User: The target is a NifB/NifX family molybdenum-iron cluster-binding protein from an unclassified Butyrivibrio.

Target sequence: MENTLVAVGYDNDPNTKVSFREIKNAAIYELSDDNIQQIDNRTLPDVAAYPVPDGGGCAGRNDEYVNAIADVLHDCEYLLLKEVGAYPSRVLLRRGIQTLEQEGDIESLLIKIQQYLKARR

Starting binder: MSFIKILIAIIEFLKSIVKESDDDDEVLVKELNKKIFEIFIKILKNEKKKDKKEKKKLVKKFIKKVEKKLQKHNPKYAKEFRKLVAKLL

Predicted complex (target, then binder):
């Protein structure tokens, strides 16, 4: 049975989630019924490398960047953020990554996700 | 069907709507993402409660809130949601 991976998006401090636009790193936690453990830390694509197309509509804005994030986090079911816009949240969800904007202590949030996953079974 | 399984089925339905939504549905997507999160939290709170009648009342109130939001934005989604709820209850 596969365990679930949860990503926490942060800038400088892995204990402090930031908005999707501000993420630089992701701490990856593996959740099982009885354990929660950080198993990885991944550097995320730099948004500066993904310029906004000239005169582009909403569909063209940051499309490449969001998919690049999803590529790095391809094995994660959840991405914990301080805030995320509707467009990136939809793209990520289509890639199987559910964004969660709950404020609060990271450890407490991971425990709640663990409890949900146990109930889902 | 248990109340937790009913809430999970609703979460999966709302996720499918978010995935299928179009381009200019930013307000709808944000509202649906918020409702998915609210269901997630309600599942956690209701697992700690033993009063079955109170759990049932909370689930029904939440279902009505979700239906109203869907009806406002797209009656087709509200119709599909009502069909799902009828199967679950």
């Amino acid at each position: 049975m596969e365990n679930t991976l949860v990503a926490v998006g942060y800038d400088n401090d892995p204990n402090t989630k930031v908005s999707f636009r501000e993420i630089k790193n992701a701490a990856i936690y593996e959740l099982s019924d009885d354990n929660i453990q950080q198993i990885d830390n991944r550097t995320l694509p730099d948004v500066a490398a993904y310029p906004v197309p000239d005169g582009g509509g909403c569909a063209g804005r940051n499309d490449e960047y969001v998919n690049a994030i999803a590529d790095v986090l391809h094995d994660c079911e959840y991405l914990l953020l301080k805030e995320v816009g509707a467009y990136p949240s939809r793209v990520l969800l289509r890639r199987g990554i559910q964004t969660l904007e709950q404020e609060g202590d990271i450890e407490s949030l991971l425990i709640k996700i663990q409890q949900y996953l146990k109930a889902r079974r | 069907m248990s109340f937790i399984k009913i809430l999970i089925a609703i979460i999966e339905f709302l996720k499918s709507i978010v995935k299928e939504s179009d381009d200019d549905d930013e307000v709808l997507v944000k509202e649906l993402n918020k409702k998915i999160f609210e269901i997630f939290i309600k599942i956690l709170k209701n697992e700690k409660k033993k009063d079955k009648k109170e759990k049932k009342k909370l689930v029904k109130k939440f279902i009505k809130k979700v239906e109203k939001k869907l009806q406002k934005h797209n009656p087709k989604y509200a119709k599909e949601f009502r069909k799902l709820v009828a199967k679950l209850l």

Advisor: All structures and binding outcomes here are computed predictions, with no experiments behind them.

User: Might a variant with aspartate in place of Glu26, phenylalanine in place of Val29, leucine in place of Phe40 and tyrosine in place of Leu44, all in binder helix 2, bind more poorly?

Advisor: Yes, poorer binding is expected. Asp26 still touches target Ala86, but Phe29 loses that contact. Leu40 keeps target Tyr116 and gives up Ile113, while Tyr44 trades the target's Lys112, Gln115 and Tyr116 for Ala119. The pose shifts, and thinner packing on this target helix may be the cost.

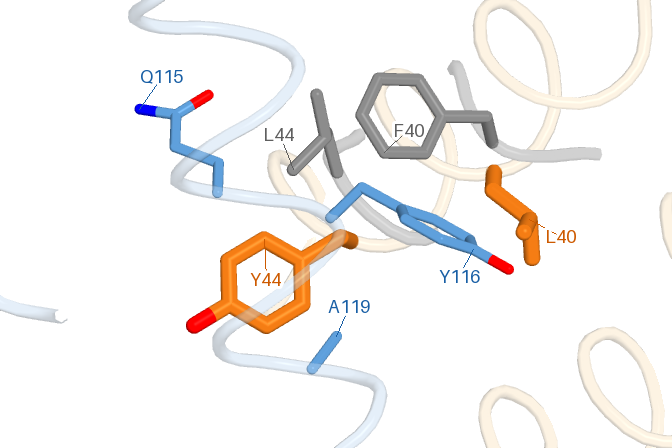
Leucine in place of Phe40 and tyrosine in place of Leu44 near target Gln115, Tyr116 and Ala119, old binder overlaid on the new pose, with old side chains gray, new ones orange and target residues blue. Throughout, dashed lines are the polar contacts of just the one model drawn; the discussion ignores those that don't recur across predictions.

User: Categorise threonine in place of Ile43, in helix 2: affinity-enhancing, affinity-reducing or affinity-neutral.

Advisor: Affinity-enhancing, by prediction, so this becomes the best design so far. Ile43 packs against target Tyr116, whereas the smaller, polar threonine has no consistent contact. The benefit may be indirect: binder Lys5 gains a hydrogen bond to target Ala119's backbone, and binder Glu12 a salt bridge to target Arg120.

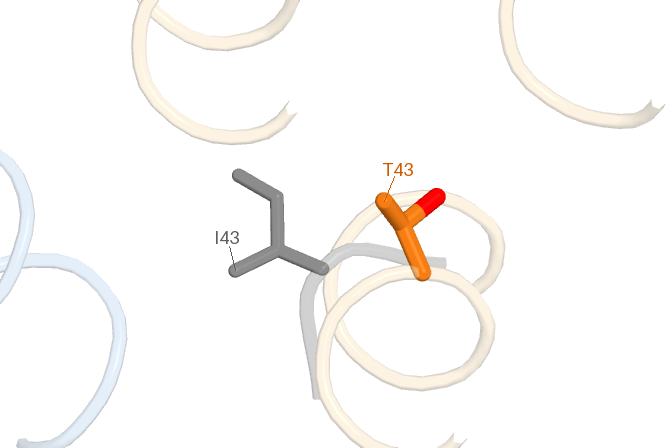
Threonine in place of Ile43, old binder overlaid on the new pose, with no target residue near enough to draw.

User: Any binding benefit from glutamine in place of Lys15, in helix 1, with tryptophan in place of Phe37, in helix 2?

Advisor: None; the pair is a large predicted liability. Gln15 keeps lysine's contacts with target Leu93 and Gln98 and removes a positive charge near Arg120. Trp37 retains target Leu100 and Tyr116 but swaps Tyr78 and Ile113 for Gln102. The binder also loses salt bridges to target Arg94 and Arg120. Neither mutation can be blamed alone.

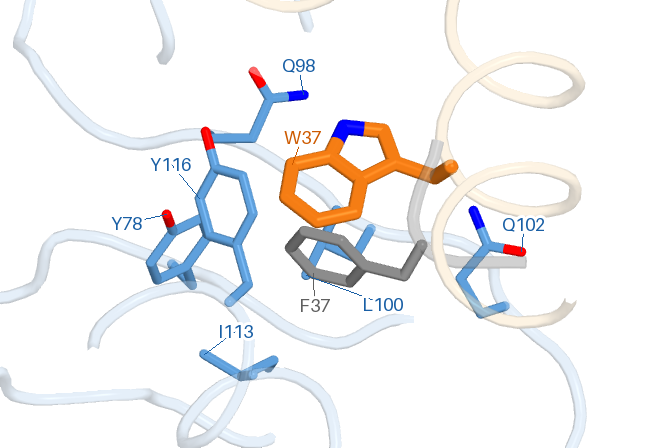
Tryptophan in place of Phe37, with target Tyr78, Leu100, Gln102, Ile113 and Tyr116.

User: Is it a gain or a loss to put leucine in place of Lys5, glutamate in place of Lys15, leucine in place of Val18 and methionine in place of Leu32?

Advisor: Seemingly a large loss, with no reliable binding pose predicted. In helix 1, the original Lys5 hydrogen-bonds to target Ala119, Lys15 to target Gln98, and Val18 rests on target Leu93. Leu32, in helix 2, only grazes the target. Without a trustworthy pose, the new contacts cannot be read.

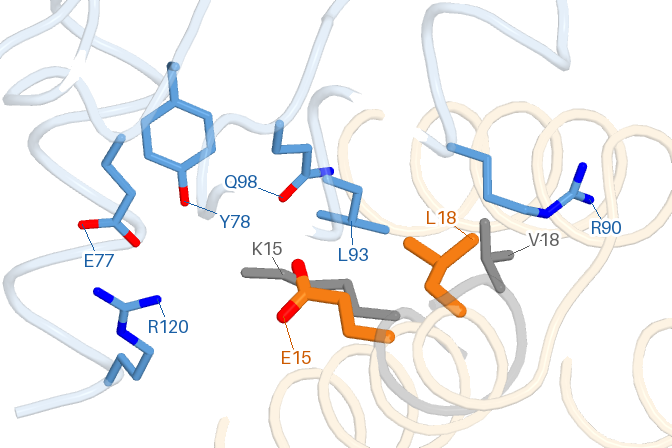
Glutamate in place of Lys15 and leucine in place of Val18, overlaid on the earlier pose near target Arg90, Leu93, Gln98 and Arg120.

User: Comment on whether asparagine in place of Phe3, glutamate in place of Asp23, tryptophan in place of Phe37 and methionine in place of Phe40 favour or disfavour binding.

Advisor: They favour predicted binding, and all four carry forward. Position 3, in helix 1, makes no lasting contact either way. In the loop, Glu23 loses aspartate's backbone hydrogen bond to target Arg90. Trp37 lies against target Tyr78, Leu100 and Tyr116, while Met40 keeps Tyr116 but drops Gln115 and Ala119. Flexible methionine may accommodate the larger ring nearby, though no mutation is isolated.

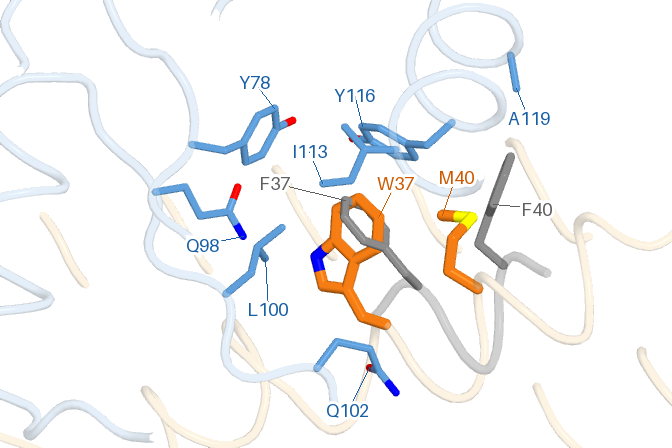
Tryptophan in place of Phe37 and methionine in place of Phe40, with target Tyr78, Leu100, Ile113 and Tyr116.

User: Might valine in place of Ile8, in helix 1, with arginine in place of Glu26 weaken binding?

Advisor: Yes, weaker binding is expected. Val8 preserves the packing on target Tyr116 and Arg120. Arg26 loses glutamate's hydrogen bond to target Ala86's backbone and, despite broader packing, brings positive charge beside target Arg61 and Arg90. Repulsion is a plausible cause.

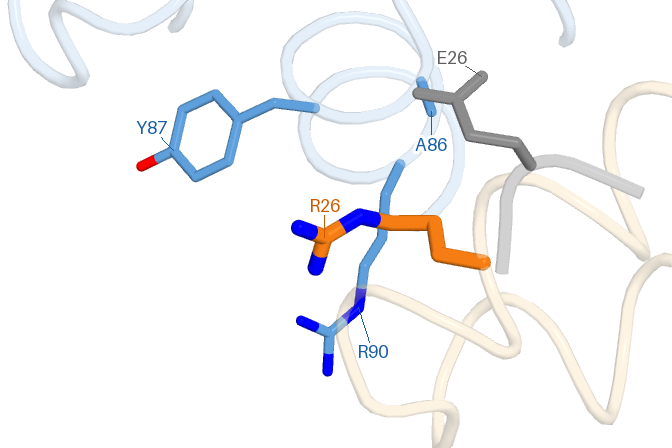
Arginine in place of Glu26 near target Ala86, Tyr87 and Arg90, old binder overlaid on the new pose.

User: How would you categorise alanine in place of Lys19, in helix 1, with serine in place of Asp24, in the loop?

Advisor: Affinity-neutral in the prediction, so neither is kept. Ala19 loses packing on target Leu93 and Arg94 but retains the backbone hydrogen bond to Arg94. Ser24 gives up salt bridges to target Arg61 and Arg90. The pose shifts, and binder Glu23 and Glu26 pair with Arg61, perhaps compensating.

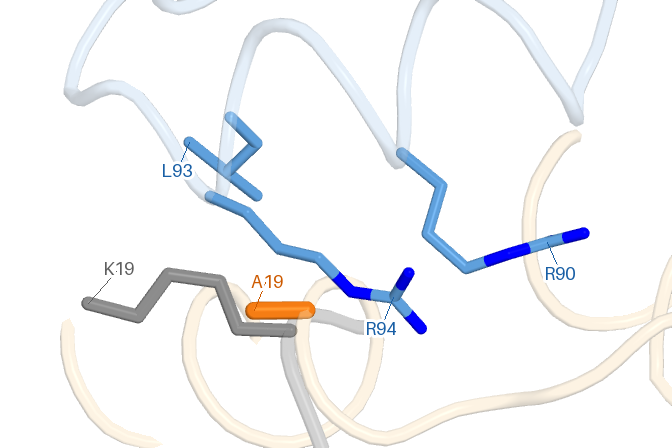
Alanine in place of Lys19, with target Arg90, Leu93 and Arg94.

User: Any benefit from alanine in place of Lys19 alone?

Advisor: No predicted benefit, no harm, and the best design so far stands. In a shifted pose, alanine touches target Leu93 and keeps the backbone bond to Arg94. That bond needs no particular side chain, which may explain why lysine is dispensable.

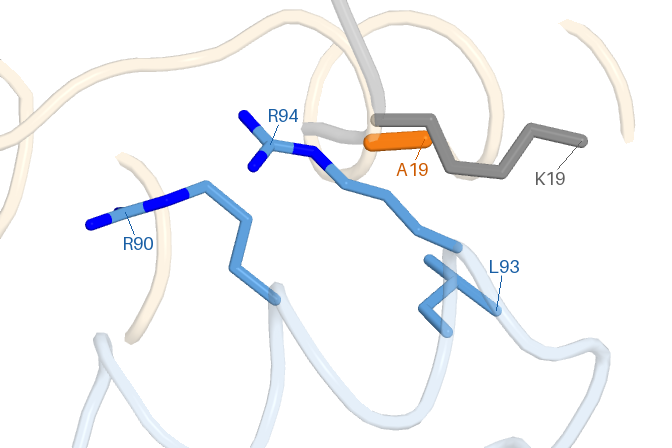
Alanine in place of Lys19 on its own, with target Arg90, Leu93 and Arg94.

User: Gain or loss: glutamine in place of Glu20, in helix 1, with serine in place of Asn33, in helix 2?

Advisor: A predicted loss. Position 20 only brushes target Arg94 either way. Asn33 hydrogen-bonds to target Ser89 and Thr99, while Ser33 keeps only the backbone-to-backbone bond with Glu101. Serine is probably too short to span these partners.

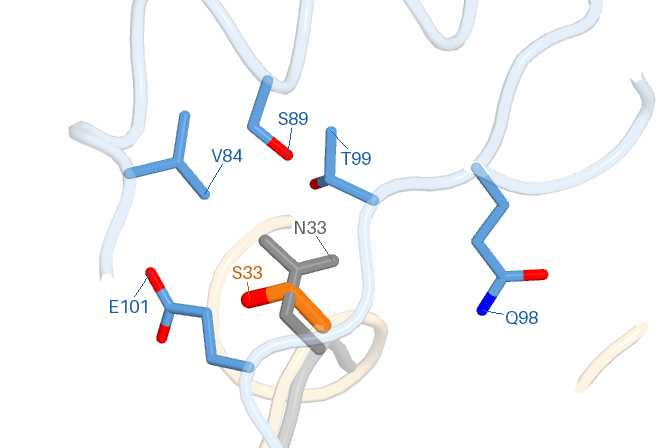
Serine in place of Asn33, with target Ser89, Thr99 and Glu101.

User: Does lysine in place of Leu32 favour or disfavour binding?

Advisor: It disfavours predicted binding. Leu32 makes a backbone hydrogen bond to target Gln98; lysine loses it and merely skims the target's Ser89, Leu93 and Gln98. A charge may sit poorly beside Leu93, and binder helix 1 loses contacts too.

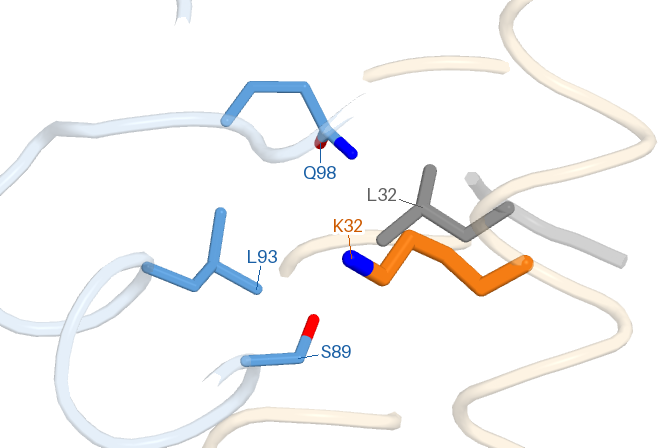
Lysine in place of Leu32, with target Ser89, Leu93 and Gln98.

User: Might methionine in place of Asp24 with histidine in place of Leu32 bind more poorly?

Advisor: Yes, much poorer binding is expected. Met24 abandons the salt bridges to target Arg61 and Arg90. His32 touches target Leu93 and hydrogen-bonds to Gln98, but neighbouring binder Asn33 loses its hold on target Glu101. Since serine is tolerated at 24, the missing charge alone seems an insufficient explanation.

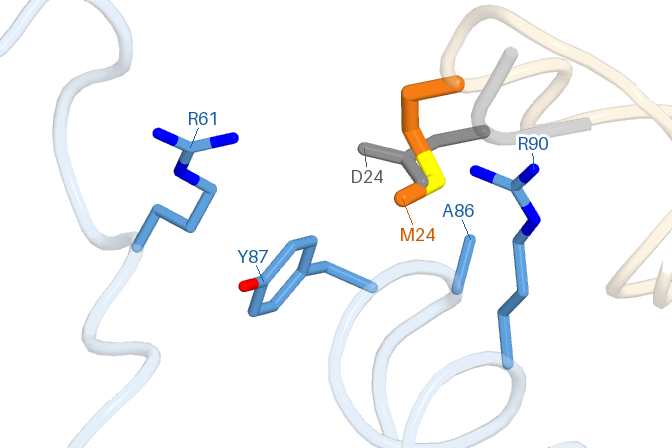
Methionine in place of Asp24, with target Arg61, Ala86, Tyr87 and Arg90.

User: Categorise histidine in place of Val18, isoleucine in place of Asp24, methionine in place of Val29 and isoleucine in place of Trp37.

Advisor: Strongly affinity-reducing, as modelled. His18 adds hydrogen bonds to target Ser89 and Arg90, but Ile24 and Met29 make no stable contact. Ile37 keeps target Leu100 and trades Tyr78 and Tyr116 for Lys112 and Ile113. Losing the broad ring in this hydrophobic patch may contribute.

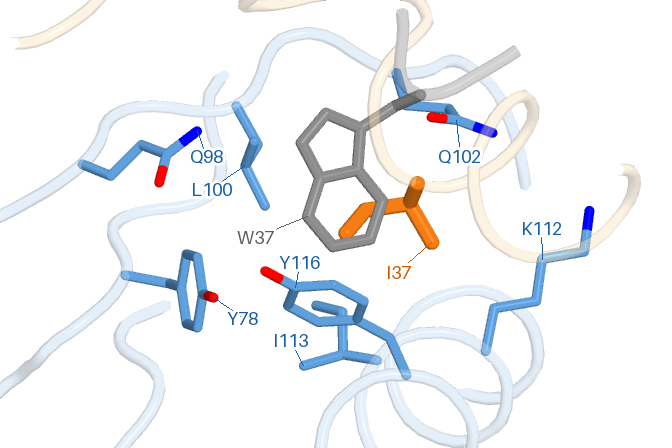
Isoleucine in place of Trp37, with target Tyr78, Leu100, Lys112, Ile113 and Tyr116.

User: Any benefit from lysine in place of Glu20, phenylalanine in place of Glu26, isoleucine in place of Met40 and arginine in place of Lys45?

Advisor: None; they are a predicted liability. Phe26 spreads over target Ala86, Ser89, Arg90 and Leu93 but loses the hydrogen bond to Ala86. Binder Lys15 and Lys19 come off Leu93, so the ring may displace helix 1. Ile40 still meets target Tyr116, and positions 20 and 45 remain peripheral.

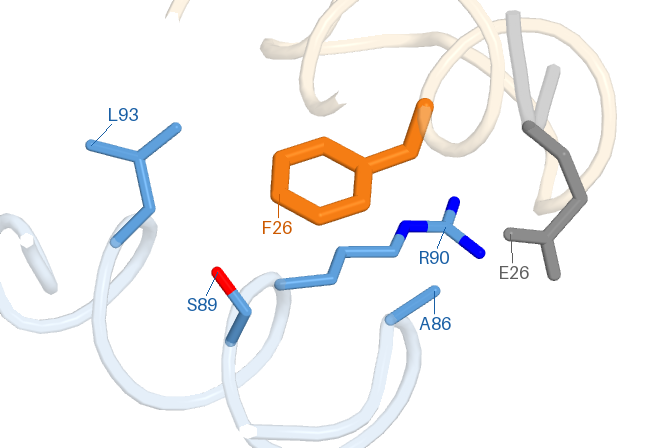
Phenylalanine in place of Glu26 near target Ala86, Ser89, Arg90 and Leu93, old binder overlaid on the new pose.

User: Is asparagine in place of Val29 a gain or a loss?

Advisor: A loss, the prediction suggests. Valine packs against target Ala86, which asparagine hardly reaches, and binder Leu32 loses its bond to target Gln98. Alanine's methyl group probably suits a compact nonpolar partner better than an amide.

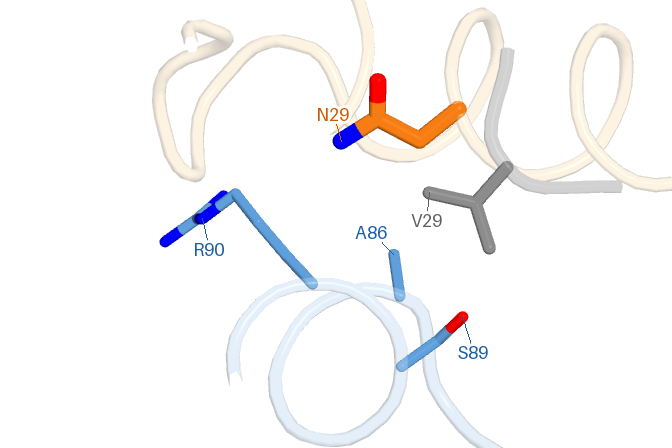
Asparagine in place of Val29, with target Ala86, Ser89 and Arg90.

User: Comment on glutamine in place of Lys15 with isoleucine in place of Leu44.

Advisor: The pair favours predicted binding and is carried forward. Gln15 stays on target Leu93, hydrogen-bonds to Gln98 and removes the like charge near Arg120. Ile44 adds target Lys112 to leucine's contacts with Gln115 and Tyr116. The pose shifts, and binder Lys30 gains a salt bridge to target Glu83. Gln15 and Trp37 fare badly together earlier, so their value apparently depends on the surrounding residues.

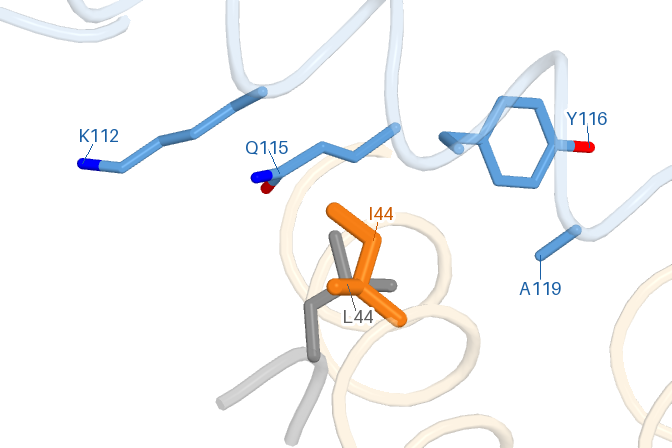
Isoleucine in place of Leu44, with target Lys112, Gln115, Tyr116 and Ala119.

User: Might aspartate in place of Glu26, arginine in place of Ile36, aspartate in place of Glu67 and lysine in place of Pro75 weaken binding?

Advisor: Yes, weaker binding is expected, even though Asp26 gains salt bridges to target Arg61 and Arg90. Arg36, in helix 2, loses isoleucine's packing on target Gln98, and binder Asn33 loses its bond to that residue, which may outweigh the gain. Positions 67 and 75, in helices 3 and 4, stay out of contact.

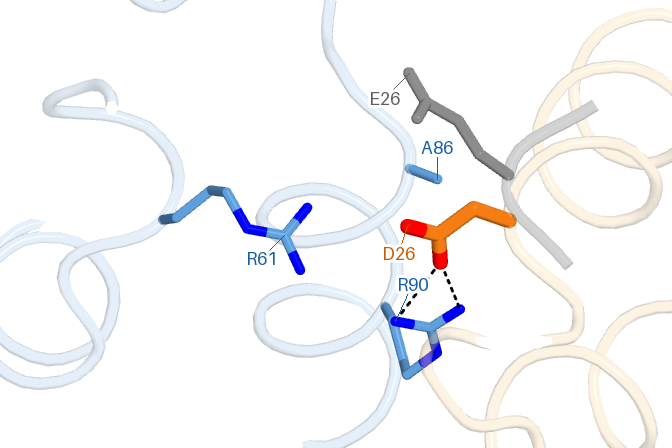
Aspartate in place of Glu26, with target Arg61, Ala86 and Arg90.

User: Which design comes out best?

Advisor: The one combining Asn3, Gln15, Glu23, Trp37, Met40, Thr43 and Ile44. It has a confidently modelled interface and is predicted to bind far better than the start.

Final sequence: MSNIKILIAIIEFLQSIVKESDEDDEVLVKELNKKIWEIMIKTIKNEKKKDKKEKKKLVKKFIKKVEKKLQKHNPKYAKEFRKLVAKLL

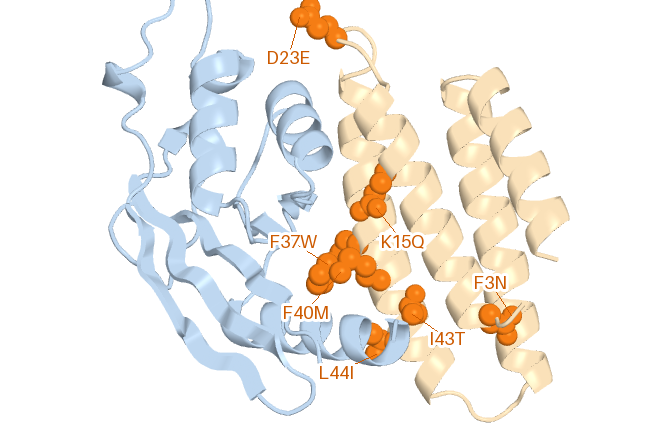
The whole final complex, target pale blue and binder pale orange, with side chains that differ from the start as orange spheres.

User: What does this target want from a binder?

Advisor: The predictions favour hydrophobic cover for the target's Leu100, Ile113 and Tyr116 region, supplied by binder Ile11, Trp37, Met40 and Ile44, with smaller threonine at 43. They also favour compact nonpolar residues, binder Val18 and Val29, against target Leu93 and Ala86. Between these patches, binder Gln15 and Asn33 offer amides to target Gln98 and Ser89, and binder Lys30 pairs with target Glu83 and Glu101. The target's Arg90 and Arg94 are held by backbone bonds from binder positions 19, 21 and 22.

The predictions argue against lysine at binder position 32 and asparagine at 29. Less certainly, because these mutations come in groups, they disfavour arginine or phenylalanine at 26, hydrophobic residues at 24, a shorter side chain at 33, arginine at 36 and giving up the aromatic ring at 37.